# Reading a Mixed-Charge Surface: A Nanobody Against a LysM Domain

## The chemical problem

The target is a LysM domain-containing protein from the Terrabacteria group, and the sequence shown may be only one domain of it. LysM domains are small modules best known for binding glycans that contain N-acetylglucosamine. The binder is a nanobody, a single antibody domain that meets its target mainly through three loops, CDR1, CDR2 and CDR3. Structures and outcomes alike were computed, from predicted complexes judged at their interface; nothing was measured. Residues are numbered sequentially along each chain as shown.

Target sequence: MGLAVAARGGTPSPESTVVVQPGDTLWSIAAEHYPADDVRVRVDDIEQANGLPGPVIQVGQRLRLPG

Starting nanobody: QVQLQESGGGLVQPGGSLRLSCAASGSISNFLLMGWYRQTPGNQRELVATIKASGVARYADSLKGRFTISRENAENTVYLQMNSLKPEDTAIYYCKYLEAISAYGVDDYWGQGTQVTVSS

Modelled complex:
Amino acid sequence: MGLAVAARGGTPSPESTVVVQPGDTLWSIAAEHYPADDVRVRVDDIEQANGLPGPVIQVGQRLRLPG
Amino acid sequence: QVQLQESGGGLVQPGGSLRLSCAASGSISNFLLMGWYRQTPGNQRELVATIKASGVARYADSLKGRFTISRENAENTVYLQMNSLKPEDTAIYYCKYLEAISAYGVDDYWGQGTQVTVSS
Repeated sequence: MGLAVAARGGTPSPESTVVVQPGDTLWSIAAEHYPADDVRVRVDDIEQANGLPGPVIQVGQRLRLPG
Repeated sequence: QVQLQESGGGLVQPGGSLRLSCAASGSISNFLLMGWYRQTPGNQRELVATIKASGVARYADSLKGRFTISRENAENTVYLQMNSLKPEDTAIYYCKYLEAISAYGVDDYWGQGTQVTVSS
């Protein structure tokens, strides 16, 4: 269950968690969950937050999505 | 490089319906996702709906059940059917196209936006 997120403007956004669904890529997840942000930057953020060696993910994997 | 042509916006009364379309043209090779986003003045762009190359669709939670995204199989065109429109749906709706350009790279492309106004 994700938390409601405060708008940008000095308040940190809480992170959320998703479970990878069939057909997801880190790129599609970033595009859907960060609609106002650069997809490439957010993929990098997700990789770092989850300790991923690269952009490959598996169905059923839980991913932290930093704010 | 990809170009997007949106159409179908306009003025509609509350409870009405609109169908947006977005046609992608140009060098179309490694399609990942197309979708619709919207933005109101003073607010960040938000997700409306996406459809992946696999055919799997996703919707913003608050919009599920009123909006439907679909894609023509042989065309690089997506549609957003918007039913039971409310004044809060008033926004500029943007089409997005996402493609892989390498094992490590992606590009996104945005349409110019189409205005949807729901007003009595």

The site on the target asks for several kinds of chemistry at once. Two acids, D24 and E32, lie near an exposed tryptophan, W27. A basic residue, R40, sits elsewhere on the site, and loops carrying P35 and P55 offer nonpolar surface. A binder must therefore place positive charge, negative charge and greasy or aromatic side chains each in its own place.

In the starting design, the binder's K52 and R58 in CDR2 formed salt bridges with the target's D24 and E32. L32 in CDR1 and L98 and V106 in CDR3 packed against W27, while D107 in CDR3 paired with R40. Framework residues Y37 and Q44 met the target around A31, P35 and A36. This was the first incumbent.

## The acids, the tryptophan and the P55 loop

The first design combined R58N in CDR2 with Y104W in CDR3. It performed level with the incumbent in silico, so neither change was carried forward. R58 had paired with the target's D24 and E32; N58 kept only packing against E32. Y104 had merely brushed W27, whereas W104 packed against G54 and P55. K52 also lost its packing on S28, and V106 its backbone hydrogen bond to R40. The larger aromatic surface may have offset the lost charge, but the pair cannot be separated.

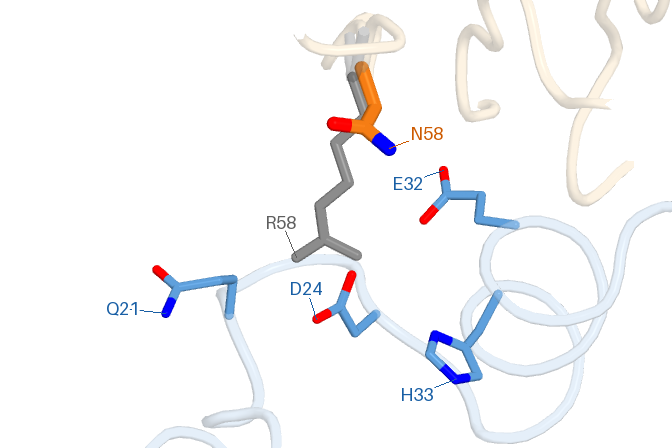
Close-up of the R58N change, with the old side chain in gray, the new one in orange and the target's Q21, D24, E32 and H33 in blue. Dashes in these pictures mark polar contacts in a single prediction; the description keeps to bonds found in a majority of the models.

The next design paired L32N in CDR1 with A100E in CDR3. It outperformed the incumbent in silico and replaced it, so both changes were carried forward. L32 had packed on the target's W27, and N32 made no lasting contact. A100 had only grazed that tryptophan, and E100 now packed on it. In effect, contact with W27 passed from CDR1 to CDR3. Framework L47 gained packing on P35, while K52 lost its packing on S28. The contacts show an exchange rather than a clear reason for the gain, and neither change can be credited alone.

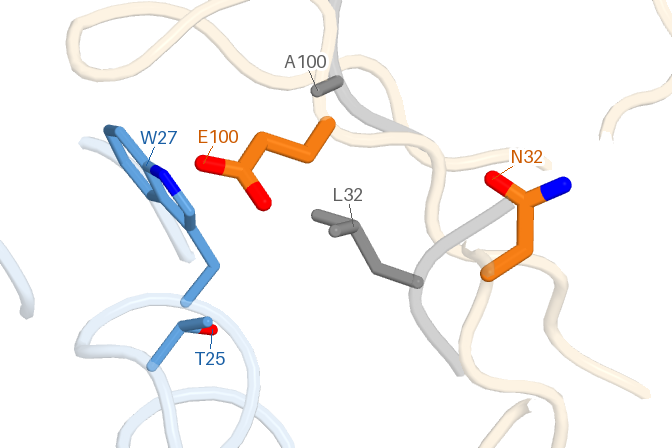
Close-up of the L32N and A100E changes beside the target's T25 and W27.

## The acidic edge and the neighboring helix

K52Y, a single change in CDR2, was tried on the new incumbent. The calculation strongly disfavored it, and the incumbent stood. K52 had packed against the target's G23 and D24 and formed a salt bridge with D24. With Y52, the model no longer placed the binder with confidence, so no new contacts can be read. Tyrosine carries no positive charge to answer the acid, which probably mattered.

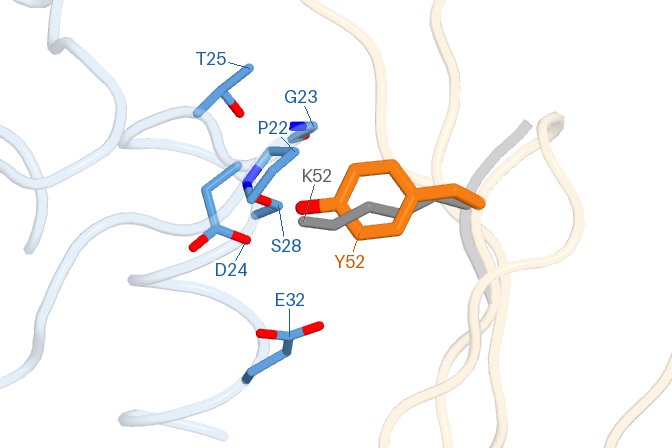
Close-up of the K52Y change, laid onto the earlier design's pose, with the target's P22, G23, D24, T25, S28 and E32.

K96D, near the start of CDR3, was the only change in the following design. By the model it was far less likely to bind, and K96 was kept. That lysine had made only glancing contact with the target's A31 and V39, and the predicted placement of the D96 version could not be trusted. The change reversed a charge, but such slight contact does not explain so large an effect.

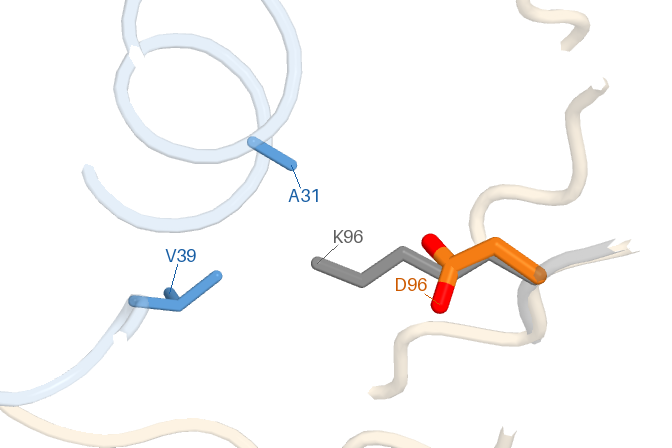
Close-up of the K96D change, laid onto the earlier design's pose, with the target's A31 and V39.

## The end of CDR3 and R40

Two changes late in CDR3, G105N and D108F, came together next. This design underperformed the incumbent in silico, and neither was kept. N105 touched the target's W27 as lightly as G105 had. D108 had skimmed V39, and F108 skimmed V39 and R40. Elsewhere there were gains: E100 packed on and hydrogen-bonded to T25, and the backbone of A103 hydrogen-bonded to W27. The listed contacts thus run against the result. One possible reason is the loss of a negative charge near the basic R40.

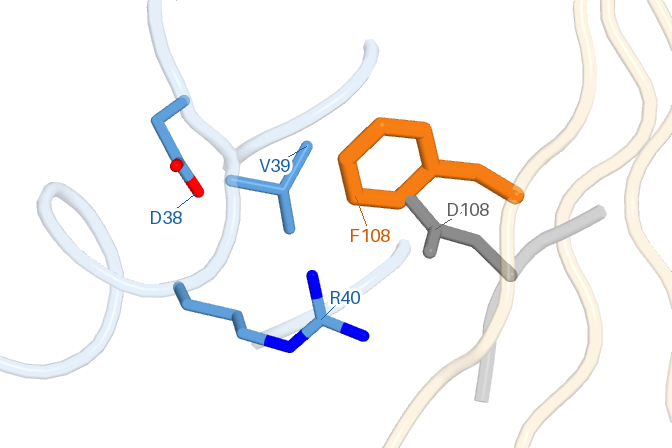
Close-up of the D108F change near the target's D38, V39 and R40.

D108N then tested position 108 on its own. It was strongly disfavored by the calculation, leaving the incumbent in place. The light touch on the target's V39 became a light touch on A31, and the whole pose shifted. The hydrogen bond from Y37 moved from the backbone of A31 to that of E32. L33 lost its packing on S28, and Q44 its packing on A36, while V56 and the backbone of A57 picked up contacts with Q21. Asparagine is close to aspartate in size but neutral, so the missing charge is again the likeliest reason.

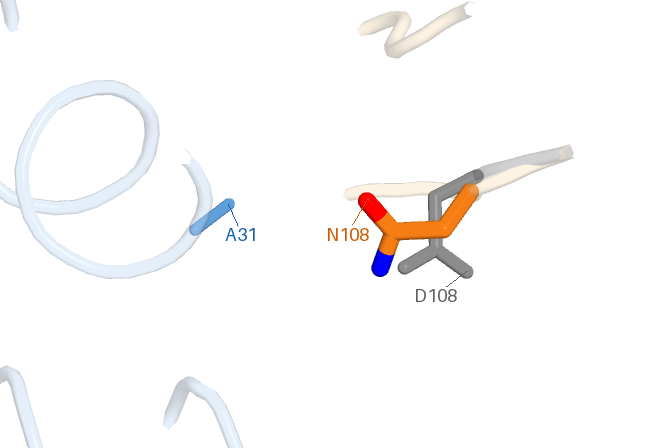
Close-up of the D108N change near the target's A31, with the old binder laid onto the new pose.

The next design joined Y104N to D107E, both in CDR3. It was less likely to bind than the incumbent, by the model, and was set aside. Y104 had packed on the target's P55, and N104 made no lasting contact. D107 had formed a salt bridge with R40, which E107 did not keep despite carrying the same charge. Two small gains came with this: K52 hydrogen-bonded to S28, and V106 packed on V39. A small polar side chain is probably a poor substitute for an aromatic one against proline, though the two changes were not tested apart.

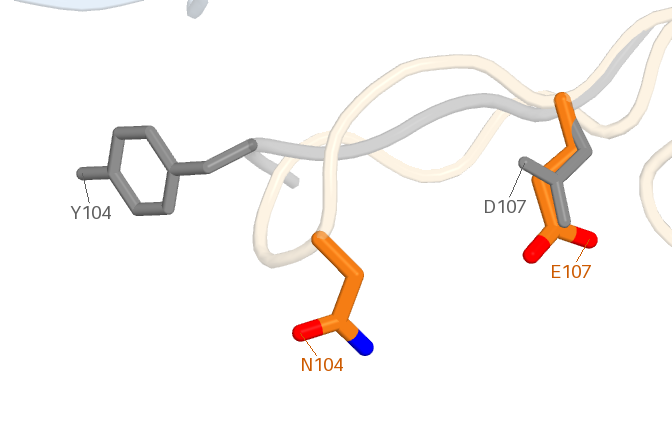
Close-up of the Y104N and D107E changes, with the old binder laid onto the new pose and no target residue close enough to be drawn.

## CDR2 against the acids

K52S in CDR2 was combined with A103R in CDR3. The pair fell far below the incumbent in silico, and neither was adopted. K52 had still been packing on the target's G23 and D24 and pairing with D24; A103 had barely met W27 and P55. The prediction gave no dependable placement for either new side chain. Serine, like the tyrosine tried earlier, cannot supply the positive charge at 52, which may account for part of the loss. What R103 contributed is unknown.

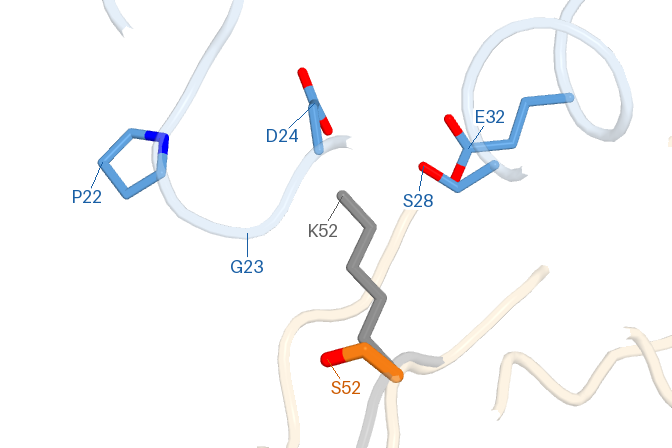
Close-up of the K52S change, laid onto the earlier design's pose, with the target's P22, G23, D24, S28 and E32.

R58Y was made alone. The calculation disfavored it by a large margin, and R58 stayed. This arginine had packed on the target's E32 and formed a salt bridge with it, and no trustworthy pose came back for Y58. Loss of the positive charge is a reasonable explanation, but a tentative one: R58N had also removed it, without a net penalty, when accompanied by Y104W in the starting design.

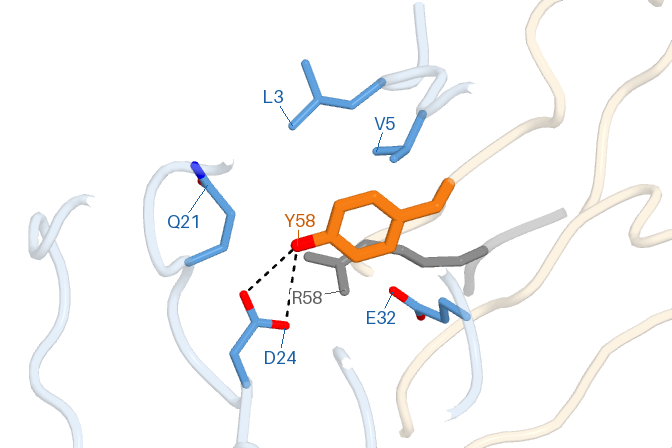
Close-up of the R58Y change with the target's L3, V5, Q21, D24 and E32.

R58K returned to the same position, together with E100G in CDR3. This design was far less likely to bind, by the model, and the incumbent remained. R58 had paired with the target's E32, and E100 had packed on W27; afterward the complex was too uncertain to read either contact. Lysine keeps the positive charge, so charge alone does not explain the drop. Glycine has no side chain to lay against W27, which may have contributed, but the pair leaves the cause open.

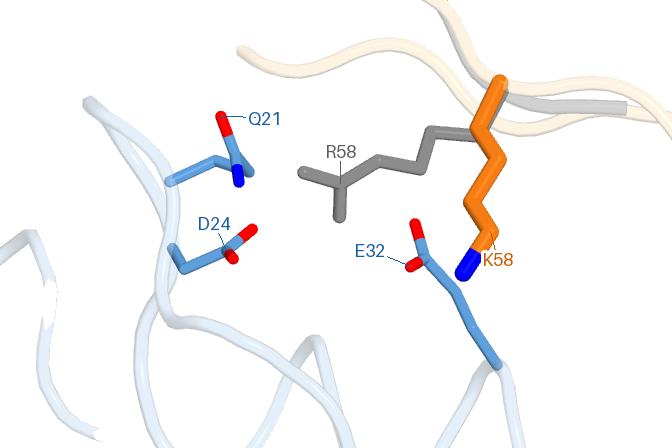
Close-up of the R58K change with the target's Q21, D24 and E32.

## The tip of CDR3

E99Q and A103L, both in CDR3, made up the next design. It was favored by the calculation over the incumbent, and both changes were carried forward. Position 99 had no lasting contact with the target before or after. A103 had only grazed W27 and P55, while L103 packed on P55. Nearby, E100 gained packing and a hydrogen bond with T25, and the backbone of S102 hydrogen-bonded to W27. A larger nonpolar side chain suits a proline surface, so L103 plausibly helped, though E99Q was never isolated.

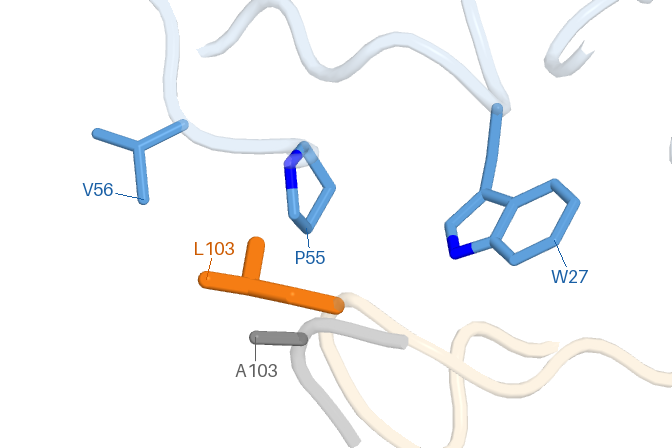
Close-up of the A103L change with the target's W27, P55 and V56.

V106D and D107Y were then tried together on this updated incumbent. The result was a severe underperformance in silico, and both were dropped. V106 had packed on the target's W27 and R40; D107 no longer had a lasting contact of its own. The model could not settle the altered binder on the site. Putting a charged side chain where a nonpolar one had met tryptophan is a likely fault, but D107Y may have added to it.

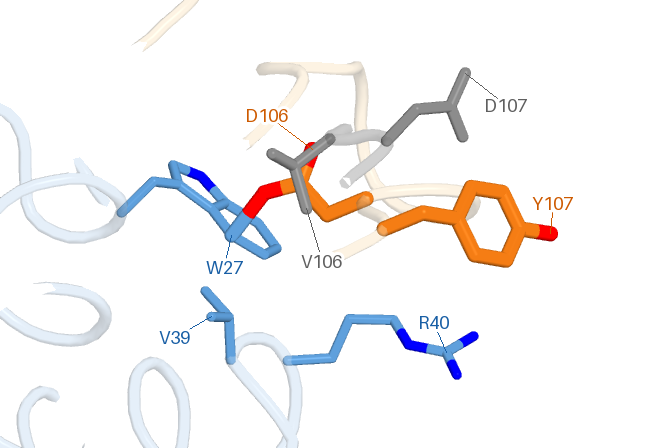
Close-up of the V106D and D107Y changes with the target's W27, V39 and R40.

K52F in CDR2 was next joined to S102N in CDR3. The calculation strongly disfavored the pair, and neither entered the incumbent. K52 had by now formed salt bridges with both of the target's acids, D24 and E32, and had packed on G23. S102 had offered a backbone hydrogen bond to W27. Neither contact could be traced in the unreliable new prediction. Phenylalanine is uncharged, so the acids probably lost their partner; the effect of N102 cannot be told.

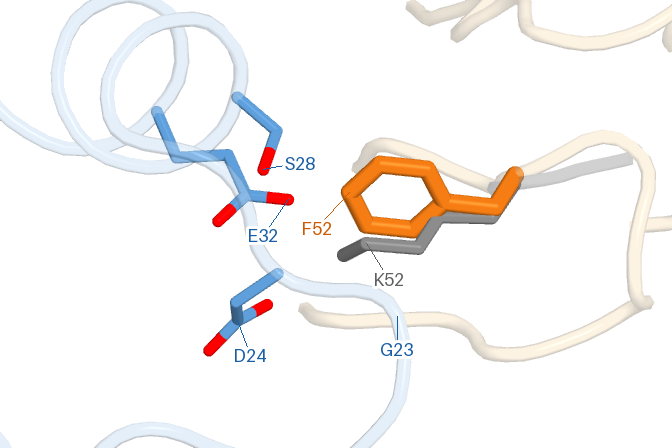
Close-up of the K52F change made alongside S102N, laid onto the earlier design's pose, with the target's G23, D24, S28 and E32.

S102V and L103K changed two neighbors at the loop's tip. By the model, this design was far less likely to bind, and the incumbent held. The backbone hydrogen bond from position 102 to the target's W27 disappeared, as did the packing of L103 on P55. R45, in the framework, also lost its hydrogen bond to the backbone of P35. A charged lysine is a poor match for the nonpolar surface that leucine had covered, which may explain part of the drop.

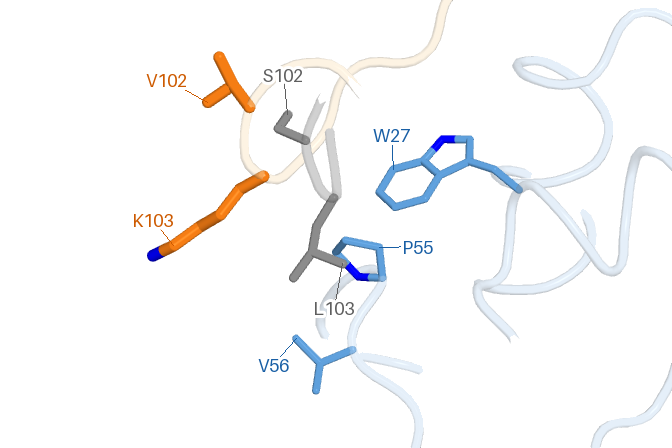
Close-up of the L103K and S102V changes with the target's W27, P55 and V56.

G105S was a single change in the same loop. It outperformed the incumbent in silico and took its place, so S105 was carried forward. Yet glycine and serine alike touched the target's W27 only lightly, and no other contact was seen to change. The contacts therefore do not explain the gain.

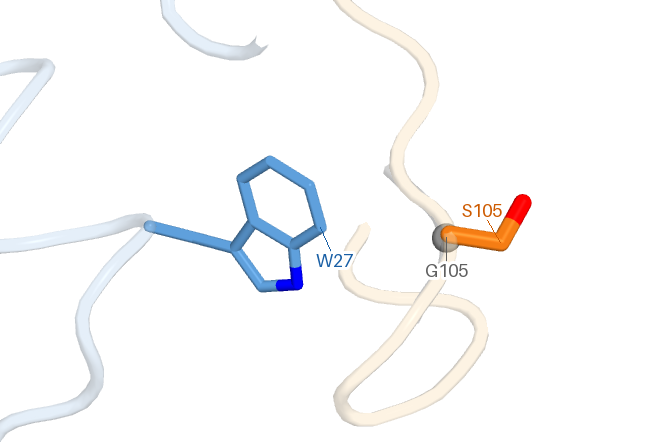
Close-up of the G105S change beside the target's W27.

## CDR1, with CDR2 and CDR3

I28T in CDR1 was combined with K52F in CDR2. The design underperformed by a wide margin in silico, and the incumbent was unchanged. I28 had no lasting contact with the target, whereas K52 paired with D24 and E32 and packed on G23. No pose was predicted with confidence. Loss of the lysine's charge is the more plausible reason, since K52F had also failed to gain favor beside a different partner.

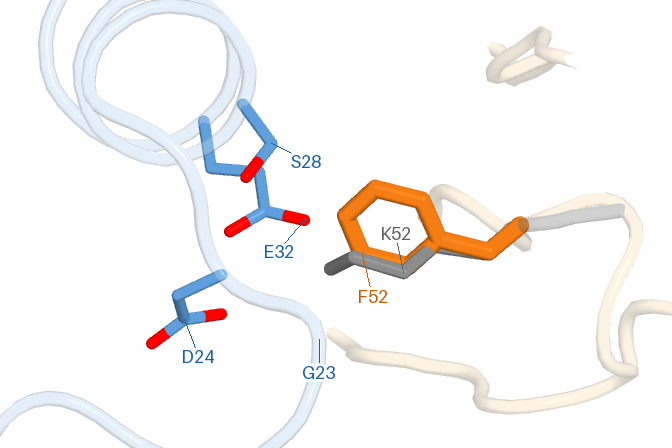
Close-up of the K52F change made alongside I28T, laid onto the earlier design's pose, with the target's G23, D24, S28 and E32.

S102G and D107R were paired in CDR3. The calculation disfavored them, though less severely, and neither was kept. The backbone hydrogen bond from S102 to the target's W27 was lost, and D107's faint contact with R40 gave way to none for R107. Placing one arginine near another brings like charges together, a possible reason, but the two changes cannot be ranked.

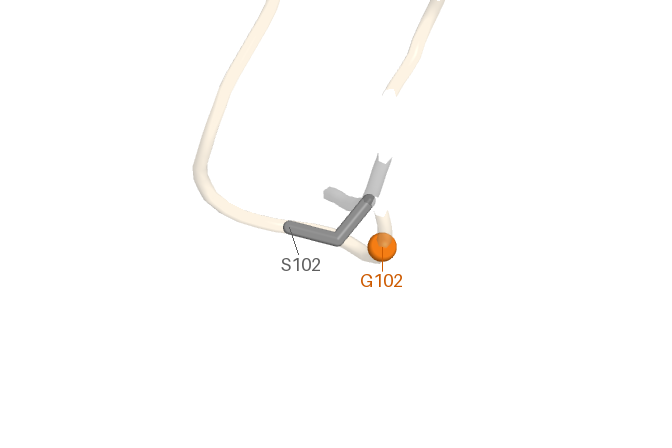
Close-up of the S102G change, with no target residue close enough to be drawn.

N30G and F31V altered two neighbors in CDR1. The model rated this design on a par with the incumbent, which was retained. Neither position had a lasting contact with the target before or after, which fits the lack of any clear effect.

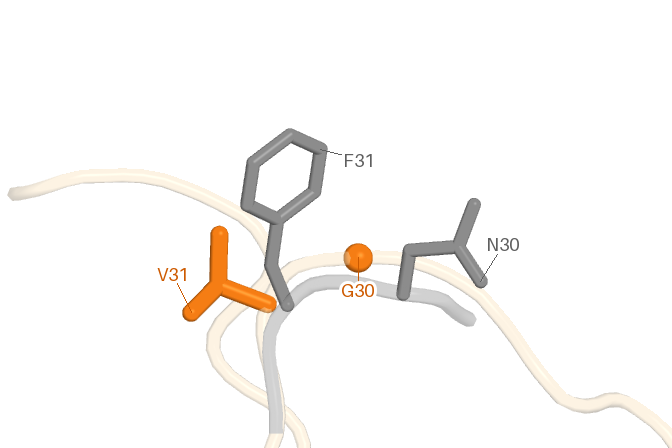
Close-up of the N30G and F31V changes, with the old binder laid onto the new pose and no target residue close enough to be drawn.

## The final design

The best design overall was the one completed by G105S. It carried L32N, E99Q, A100E, A103L and G105S, and the calculation favored it by a large margin over the starting nanobody.

Final nanobody: QVQLQESGGGLVQPGGSLRLSCAASGSISNFNLMGWYRQTPGNQRELVATIKASGVARYADSLKGRFTISRENAENTVYLQMNSLKPEDTAIYYCKYLQEISLYSVDDYWGQGTQVTVSS

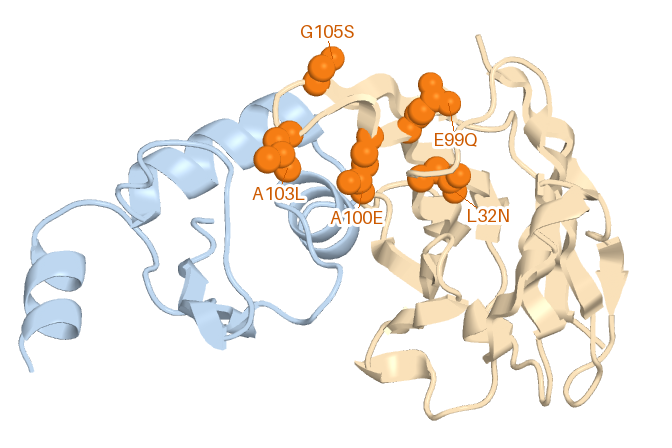
The whole final complex, with the target in pale blue, the binder in pale orange and the side chains that differ from the start as orange spheres.

## What this target wants from a binder

The predictions favored positive charge from CDR2 toward the target's D24 and E32. Lysine at 52 was the firmest case: tyrosine alone, and serine or phenylalanine in company, were all strongly disfavored. Arginine at 58 was the best-supported choice there, with more doubt. Tyrosine alone fared far worse, but asparagine was tolerated beside Y104W, and lysine was tried only with E100G.

Around W27, they favored nonpolar L98 and V106, with E100 reaching both W27 and T25. L98 was never varied, and the evidence for V106 and E100 comes from paired changes. Against P55, the favored side chains were leucine at 103 and an aromatic at 104; lysine or arginine at 103 and asparagine at 104 appeared only in disfavored pairs.

Near R40, the predictions favored aspartate at 108, which formed a salt bridge with it in the final model. Neutral asparagine there was strongly disfavored on its own. D107 and S102 are also best left alone, though every change to them was paired. K96 should not become aspartate, and serine at 105 was favored over glycine, both for reasons the contacts do not reveal.

The framework's Y37, Q44, R45 and L47, along with L33 and T50, completed the predicted interface but were never varied. Positions 30 and 31 seemed tolerant. The main things to avoid, by these predictions, are removing the charge at 52 or 108 and placing charged side chains on the nonpolar surfaces of W27 and P55, with E100 as the notable exception.